The starting design was an 89-residue minibinder that lay against its target mainly through its second and third helices. That target was TsaE, a tRNA threonylcarbamoyladenosine biosynthesis protein from Pseudomonadota.

Target sequence: MTTSSNEAAFASKTIFLADEAEQLALAGAVAKHLKTSFVMLLKGDLGAGKTTFARGFIQASGFDGVVKSPTYTLVEPYAISNDRMCYHFDLYRLADPEELEFTGARDYFNESDVCLIEWPEKAEGFLPPADWICEFSYHDGGRDLTILALSDKGRELMLQVFSYG

Starting sequence: MKKISGKSAEEFKKRFEKILEQLAKEQGEIIEADPDPDLYRRFARKQMERLTAMFEYIMDSGDPAKLERFLKFLEKQLEEVKAEAKELQ

In silico complex, binder last:
């Protein structure tokens, strides 16, 4: 009997992003390697870098229009490369999780290839299972980003993006 | 079978239709200012269909309190769309 491997639910990585260019470069690297369906929860205070990362990811994924914040329905659709759809949710203004039902969010979750969800704590318990939780925080003129991988796909993407090669 | 009926149902329907008409108008201004409006036109059409289906679902459930919350949510969204459309001026 070999020692049992621990199939831990999480892997974790913290990185420093000195400026917007580094955030966009990371978003590009994530977009380059992400080939599966995927759910990212984006956490952090207002202005901490969530929207910058989301925009960079969407553009690097092959959307060739102007990326803008979600409008009145809390969600914005993007047609990205390989006939995939990315849905960007911003739940900042969500007053009650029931309002997510009113938007038809379940249909969007089912239709999407990639979900980017800002302010996920506003709808805790009503969201699809996450592959990554990304927390942005201020750090000495830049941002710290902590990524928690919550699935096999999440761990695999983390290894691809942050590999030592 | 439960449902909201009579004069209350008609009042809810008129309110919903007015909100939806205003949403379509204001959202249309935002969409037509976009460099690539076709995706947003299709998305908006699907959203209007979903909102209508949600209204009918809640009407059929016989829960007027939930219907009031739904309509108040839509009124809140309409105010946000109006503000965004105004910024395009």
């Amino acid at each position: 009997m070999t020692t049992s491997s621990n199939e831990a639910a999480f892997a974790s990585k913290t990185i420093f992003l000195a400026d917007e260019a580094e955030q966009l470069a990371l978003a590009g690297a994530v977009a380059k390697h992400l080939k599966t369906s995927f759910v990212m929860l984006l956490k952090g205070d207002l202005g901490a870098g969530k929207t910058t990362f989301a925009r960079g990811f969407i553009q690097a994924s092959g959307f060739d229009g102007v990326v803008k914040s979600p409008t009145y329905t809390l969600v914005e659709p993007y047609a990205i490369s390989n006939d995939r759809m990315c849905y960007h949710f911003d739940l900042y203004r969500l007053a009650d999780p029931e309002e997510l039902e009113f938007t038809g969010a379940r249909d969007y979750f089912n239709e999407s290839d990639v979900c980017l969800i800002e302010w996920p704590e506003k709808a805790e318990g009503f969201l699809p299972p996450a592959d990554w939780i990304c927390e942005f925080s201020y750090h000495d003129g830049g941002r710290d980003l902590t990524i928690l991988a919550l699935s096999d796909k999440g761990r695999e993407l983390m290894l691809q993006v942050f590999s030592y090669g | 079978m439960k449902k909201i009926s009579g004069k209350s149902a008609e009042e809810f329907k008129k309110r919903f239709e007015k909100i939806l008409e205003q949403l379509a108008k204001e959202q249309g201004e935002i969409i037509e200012a976009d460099p690539d409006p076709d995706l947003y036109r299709r998305f908006a059409r699907k959203q209007m269909e979903r909102l209508t289906a949600m209204f009918e679902y809640i009407m059929d459930s016989g829960d007027p309190a939930k219907l009031e919350r739904f309509l108040k949510f839509l009124e809140k969204q309409l105010e946000e769309v109006k503000a965004e459309a105004k910024e395009l001026q």

Binder helix 2 covered target Pro77 and Tyr108, while helix 3 combined aromatic packing on target Phe102 with salt bridges to nearby glutamates. Nothing was assayed; all structures and effects on binding were computed. Each new design was made from the best so far, the incumbent, and compared with it.

The first design was Q27N/R50L/F70L. Binder Gln27 had hydrogen-bonded to target Tyr72, Arg50 had paired with target Asp107 and Glu111, and Phe70 had touched target Phe102. For this variant, binding was expected to be weaker than the incumbent's. Packing persisted, but these polar bonds disappeared, which probably explained the decline.

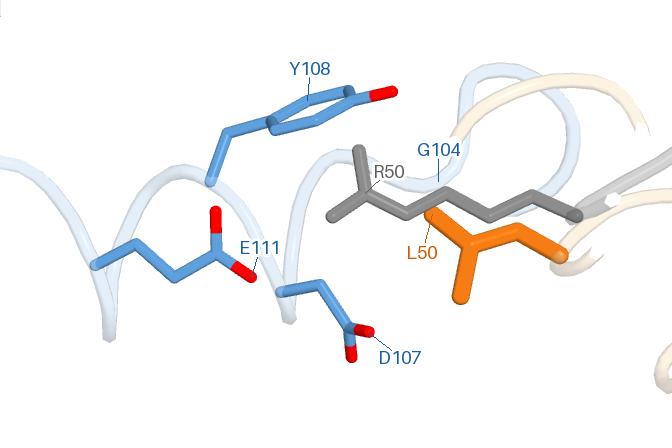
R50L near target Asp107, Tyr108 and Glu111, with the old side chain gray, the new orange and target residues blue. In every panel, a dashed line is a polar contact in that particular model; the text goes by what most predictions agree on, which may be fewer bonds.

I30L/Y40F/F73L changed binder Ile30, which lacked a steady partner, Tyr40, hydrogen-bonded to target Glu76, and Phe73, against target Glu99, Phe102 and Thr103. Following these replacements, the binder was predicted to bind far more weakly. It could not be placed reliably, so the missing hydroxyl and ring were only suspects.

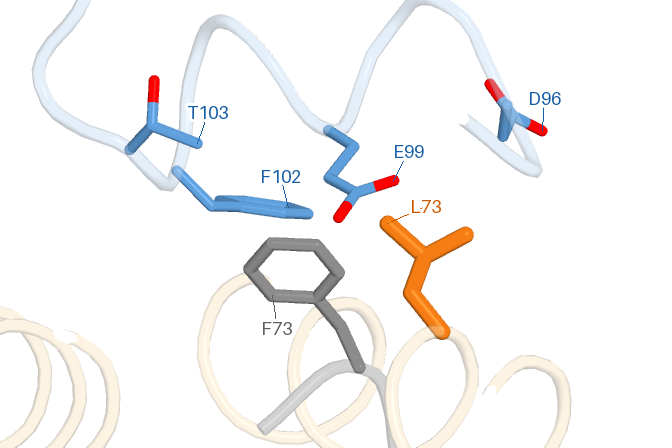
F73L near target Glu99, Phe102 and Thr103.

Q27N/Y40F/R50I altered the binder's hydrogen-bonding partners for target Tyr72, Glu76 and Tyr108, respectively. Predicted affinity was greatly diminished. Again no dependable pose emerged, although isoleucine could not have supplied arginine's salt bridges.

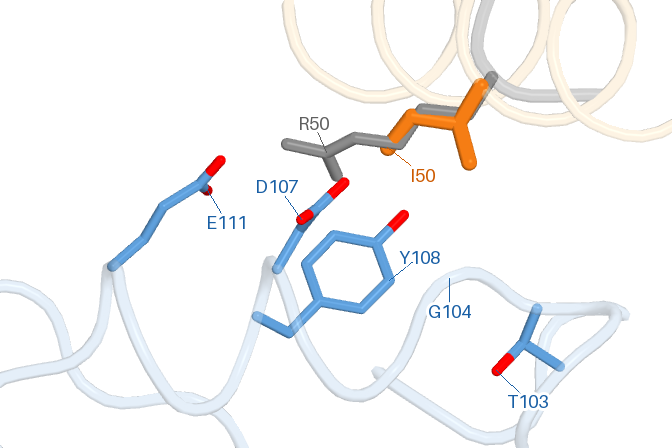
R50I, overlaid on the incumbent's pose, near target Asp107, Tyr108 and Glu111.

In I30L/R69N/Q77H, the helix 3 replacements affected Arg69, paired with target Glu98, and Gln77, resting on target Tyr72. Applied to the incumbent, the set strongly disfavored modelled binding. The short, neutral Asn69 lost the salt bridge and His77 only grazed the target; either could have contributed.

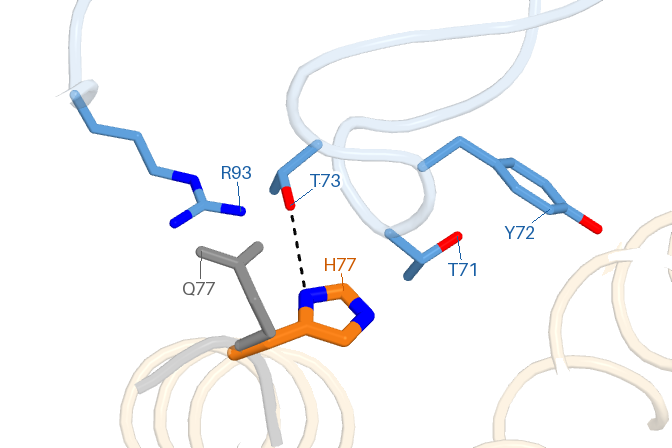
Q77H near target Thr71, Tyr72 and Thr73.

K66R/A83E/E84K lay wholly in helix 3, where Lys66 had paired with target Glu101, Ala83 had no regular contact, and Glu84 had touched target Thr71. Where these replacements were made, predicted affinity climbed, and this design became the incumbent. Arg66 reached both Glu98 and Glu101 of the target, as a broad guanidinium group can. That plausibly helped, though binder Leu39 and Phe43 also gained packing and no replacement was tested alone.

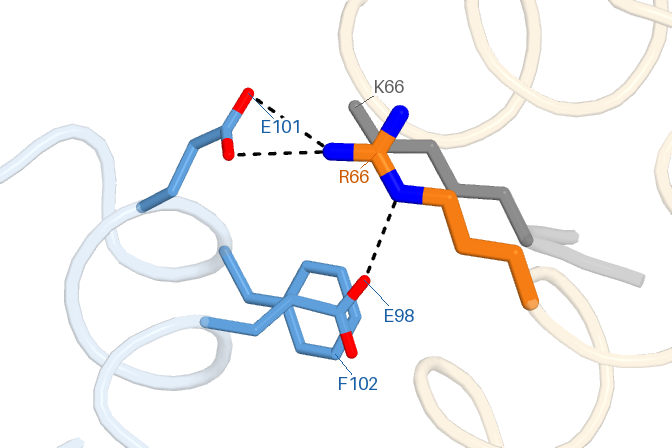
K66R near target Glu98, Glu101 and Phe102.

K46R/F73V/L88W changed the binder's unengaged Lys46 and Leu88, along with Phe73, which now spanned target Leu74, Glu99, Phe102 and Thr103. This variant was expected to bind less well than the incumbent. Arg46 paired with target Glu111 and Trp88 met target Lys68, but Val73 fell short of target Leu74 and Thr103. The additions apparently could not repay the lost ring.

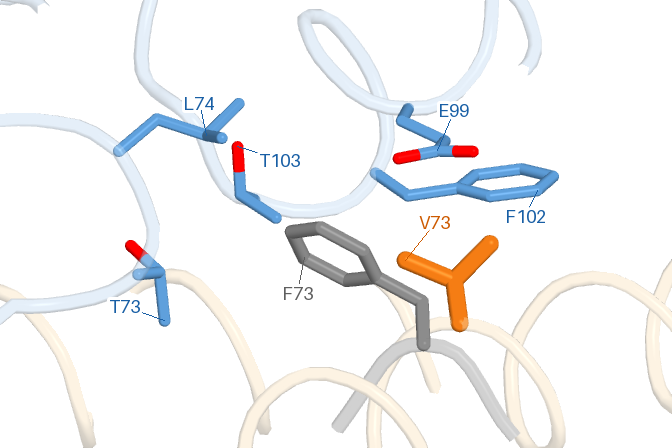
F73V near target Leu74, Glu99, Phe102 and Thr103.

A44S/M54N/R66I replaced binder Ala44, on target Tyr72, Met54, on target Glu101 and Phe102, and the salt-bridging Arg66. Afterward, the binder bound more weakly in the model. Asn54 hydrogen-bonded to the target backbone, seemingly too little to offset reduced packing and the loss of charge at position 66.

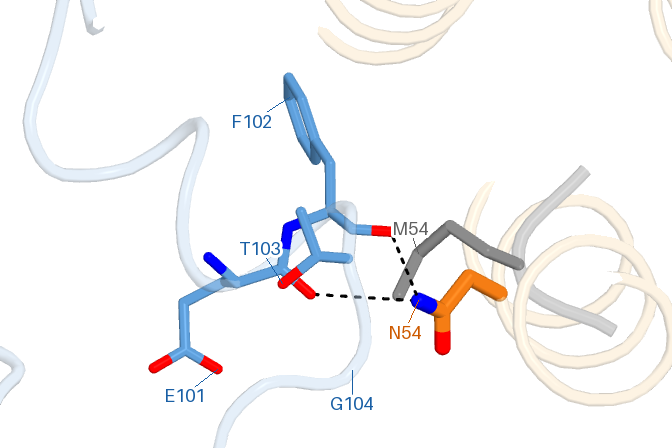
M54N near target Glu101 and Phe102.

F43M/A44V/F73M revisited binder Ala44 and Phe73 together with Phe43, whose ring sat among target Tyr72, Val75, Pro77, Tyr87 and Tyr108. Computed affinity fell far below the incumbent's. The pose shifted, Met43 lost target Tyr72 and Tyr87, and Val44 made no lasting contact. Flexible methionine may have been a poor substitute for a flat, rigid ring.

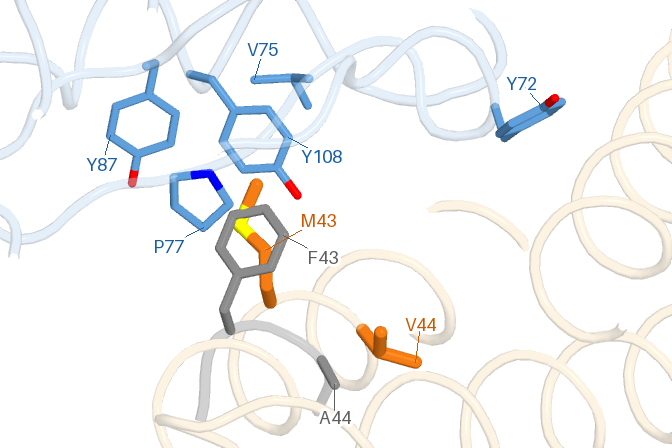
F43M/A44V near target Tyr72, Pro77, Tyr87 and Tyr108.

Q27L/I58H/F73M involved all three helices: binder Gln27 had touched target Tyr72, while Ile58 and Phe73 had shared target Phe102. The combination was predicted to disfavor binding heavily. With no trustworthy pose, contacts offered no explanation, though disturbed packing around target Phe102 was a possibility.

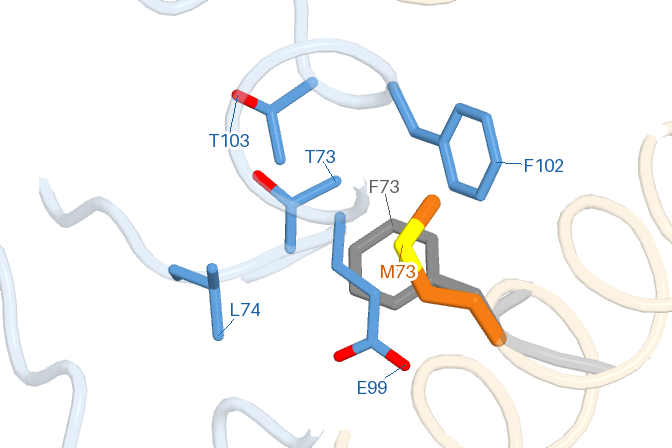
F73M, overlaid on the incumbent's pose, near target Glu99, Phe102 and Thr103.

D34E/F43A/L51I changed the binder's well-surrounded Phe43, plus Asp34 and Leu51, which had brushed target Lys68 and Phe102, respectively. With these replacements, modelled affinity slipped. Glu34 formed a salt bridge to target Lys68, but Ala43 reached nothing, and the vacated hydrophobic patch probably outweighed that gain.

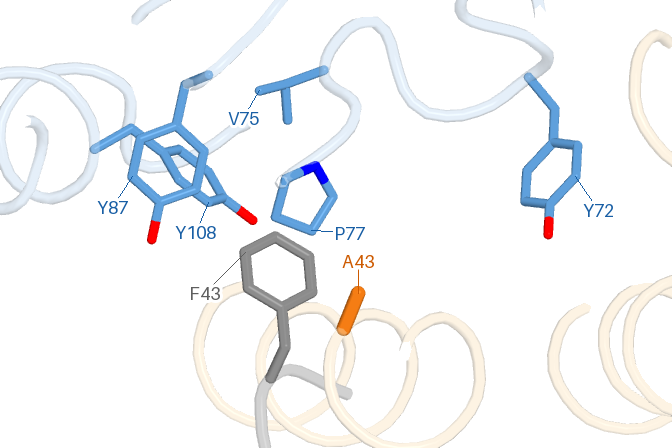
F43A near target Val75, Pro77, Tyr87 and Tyr108.

A44G/R69N/E80R replaced binder Ala44, beside target Tyr72, and the salt-bridge partners of target Glu98 and Arg93. Binding was expected to be much weaker than the incumbent's. Both bridges vanished, and binder Arg80 stood next to target Arg93, suggesting that repulsion compounded the lost attraction.

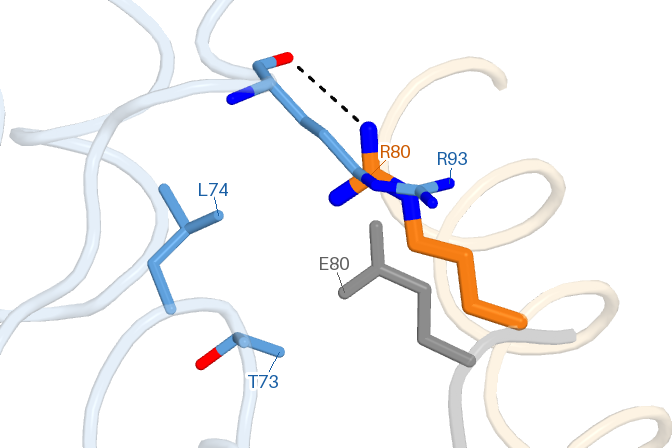
E80R near target Thr73, Leu74 and Arg93.

In Q27Y/I30Q/L39F, binder Gln27 had rested on target Tyr72, Ile30 had skimmed target Lys68, and Leu39 had met target Ala79 and Met85. Following the change, the binder was predicted to bind about as strongly as before, and the incumbent stayed. Phe39 extended to target Pro77 and Tyr78, and Gln30 hydrogen-bonded to target Thr71. This region seemed to accept larger rings without rewarding the added contacts.

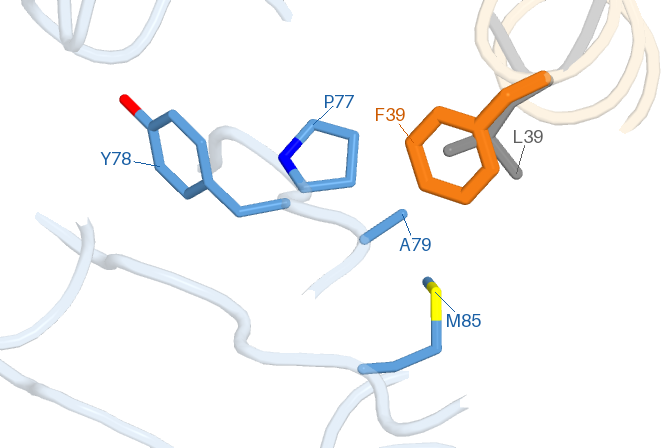
L39F near target Pro77, Tyr78, Ala79 and Met85.

D34N/K76Y/V81S altered two lightly engaged binder residues and Lys76, which had held target Glu99 and the backbone of target Arg93. Predicted affinity was sharply reduced. Tyr76 kept neither bond, and several contacts with target Tyr72 lapsed. Losing lysine's charged amino group was a likely contributor.

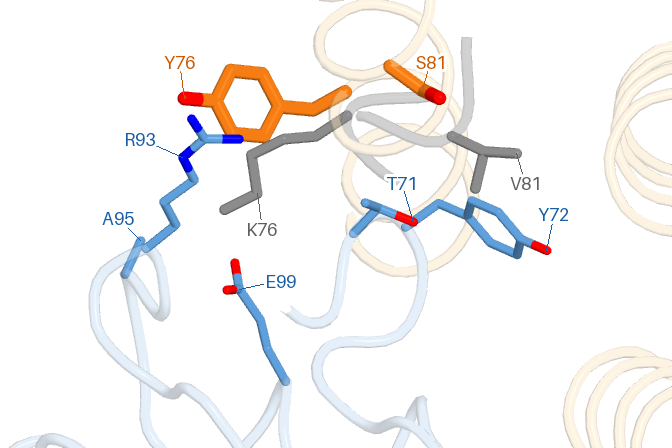
K76Y/V81S near target Thr71, Tyr72, Arg93 and Glu99.

K46N/Q47W/V81S combined two peripheral binder positions with Gln47, which had touched target Tyr72 and hydrogen-bonded to target Thr73. Applied to the incumbent, it disfavored computed binding. Trp47 lay against target Tyr72, Thr73 and Tyr108 without that bond, so bulk may have suited this spot less than a polar amide.

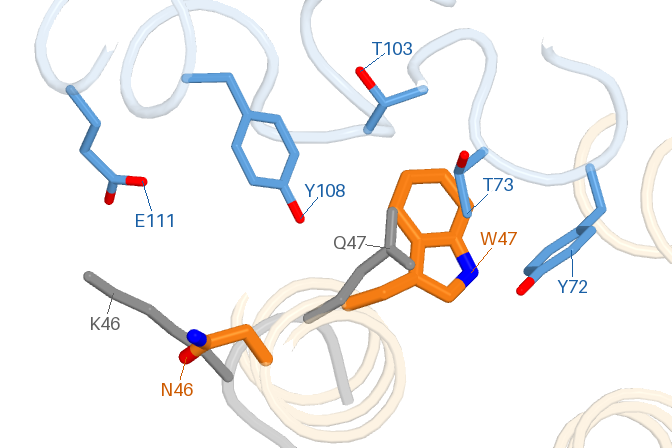
Q47W/K46N near target Tyr72, Thr73, Tyr108 and Glu111.

K2P/I19L/E80G changed binder Lys2 and Ile19, both outside the interface, and Glu80, the partner of target Arg93. Here predicted affinity rose, making this design the incumbent. Gly80 gave up the salt bridge, while binder Tyr40 regained its hydrogen bond to target Glu76 and Glu83 met target Tyr72 as other residues left it. The helices may have settled differently, but the contacts did not clearly explain the gain.

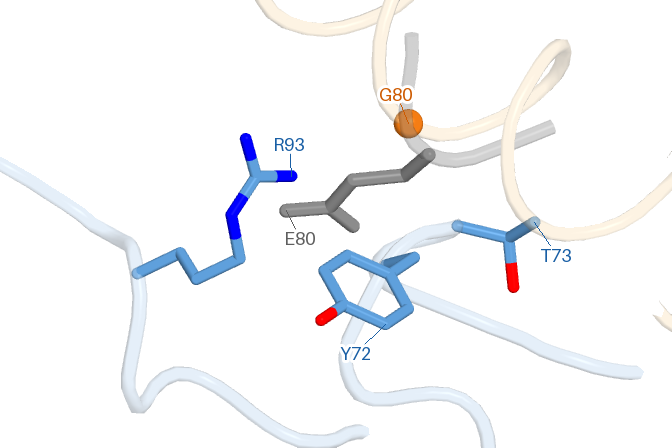
E80G near target Tyr72, Thr73 and Arg93.

Q22K/L23M/D34S replaced two noncontacting helix 1 residues and the binder's loop residue Asp34, now paired with target Lys68. Binding was expected to be on par with that of the incumbent, which was kept. Ser34 lost the bridge, but new ones from binder Lys46 to target Glu111 and binder Lys84 to target Glu76 perhaps compensated.

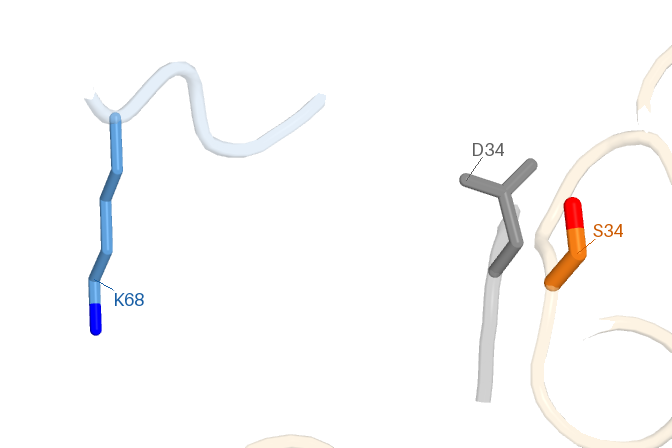
D34S near target Lys68.

In D36G/L39I/F70Y, binder Asp36 had grazed target Ala79, Leu39 had covered target Pro77, Ala79 and Met85, and Phe70 had touched target Phe102. Following these replacements, the binder was modelled to bind more weakly. Tyr70 kept its contact, but Ile39 retained only target Met85, suggesting that branching nearer the backbone fitted less well.

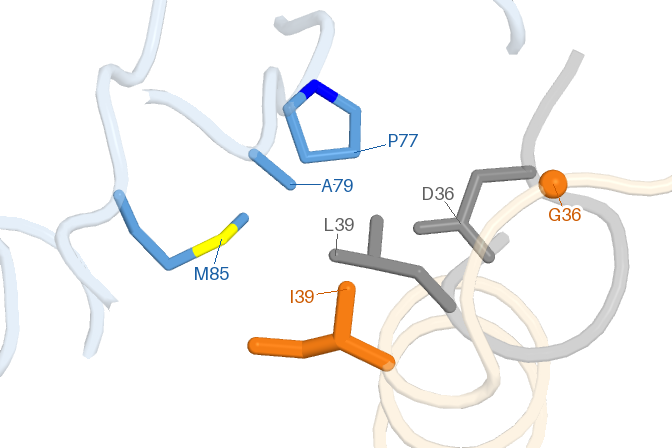
L39I/D36G near target Pro77, Ala79 and Met85.

F43V/I58V/E83W replaced binder Phe43, in its hydrophobic patch, Ile58, on target Phe102, and Glu83, on target Tyr72. Computed affinity was far lower than the incumbent's. Trp83 kept its partner, but Val43 reached only target Pro77 and Val58 scarcely met target Phe102. The smaller side chains probably left both patches underfilled.

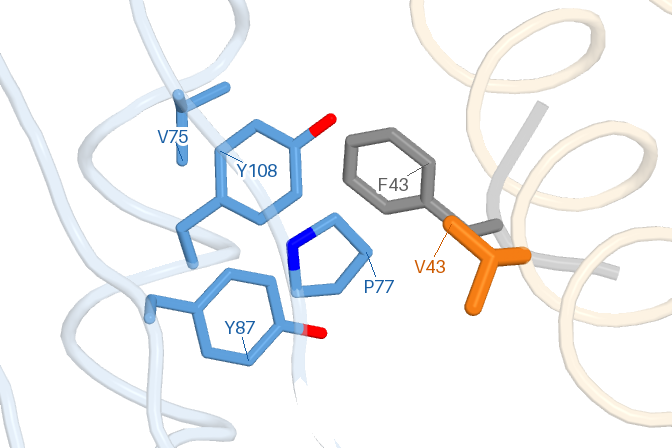
F43V near target Val75, Pro77, Tyr87 and Tyr108.

The best design overall combined K66R/A83E/E84K with K2P/I19L/E80G and was predicted to bind far better than the start.

Final sequence: MPKISGKSAEEFKKRFEKLLEQLAKEQGEIIEADPDPDLYRRFARKQMERLTAMFEYIMDSGDPARLERFLKFLEKQLEGVKEKAKELQ

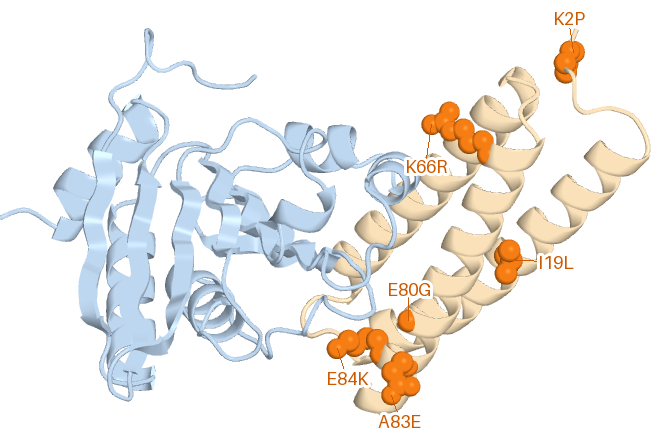
The final complex, with the target pale blue, the binder pale orange and side chains differing from the start as orange spheres.

The predictions favored a binder that filled two hydrophobic patches. One called for an aromatic ring at binder position 43, against target Val75, Pro77, Tyr87 and Tyr108, with leucine or phenylalanine nearby at 39. The other, around target Phe102, took binder Met54, Ile58, Phe70 and Phe73. Along the acidic border, the predictions favored long, positive side chains: binder Arg50 for target Asp107 and Glu111, and binder Arg66, Arg69 and Lys76 for target Glu98, Glu99 and Glu101. Binder Tyr40, Gln47 and Gln77 supplied hydrogen bonds.

Because replacements came in groups, these individual preferences remained inferences. The predictions argued against removing the rings at binder positions 43 and 73, neutralizing those basic residues, or placing a positive charge beside target Arg93, even when new contacts appeared elsewhere.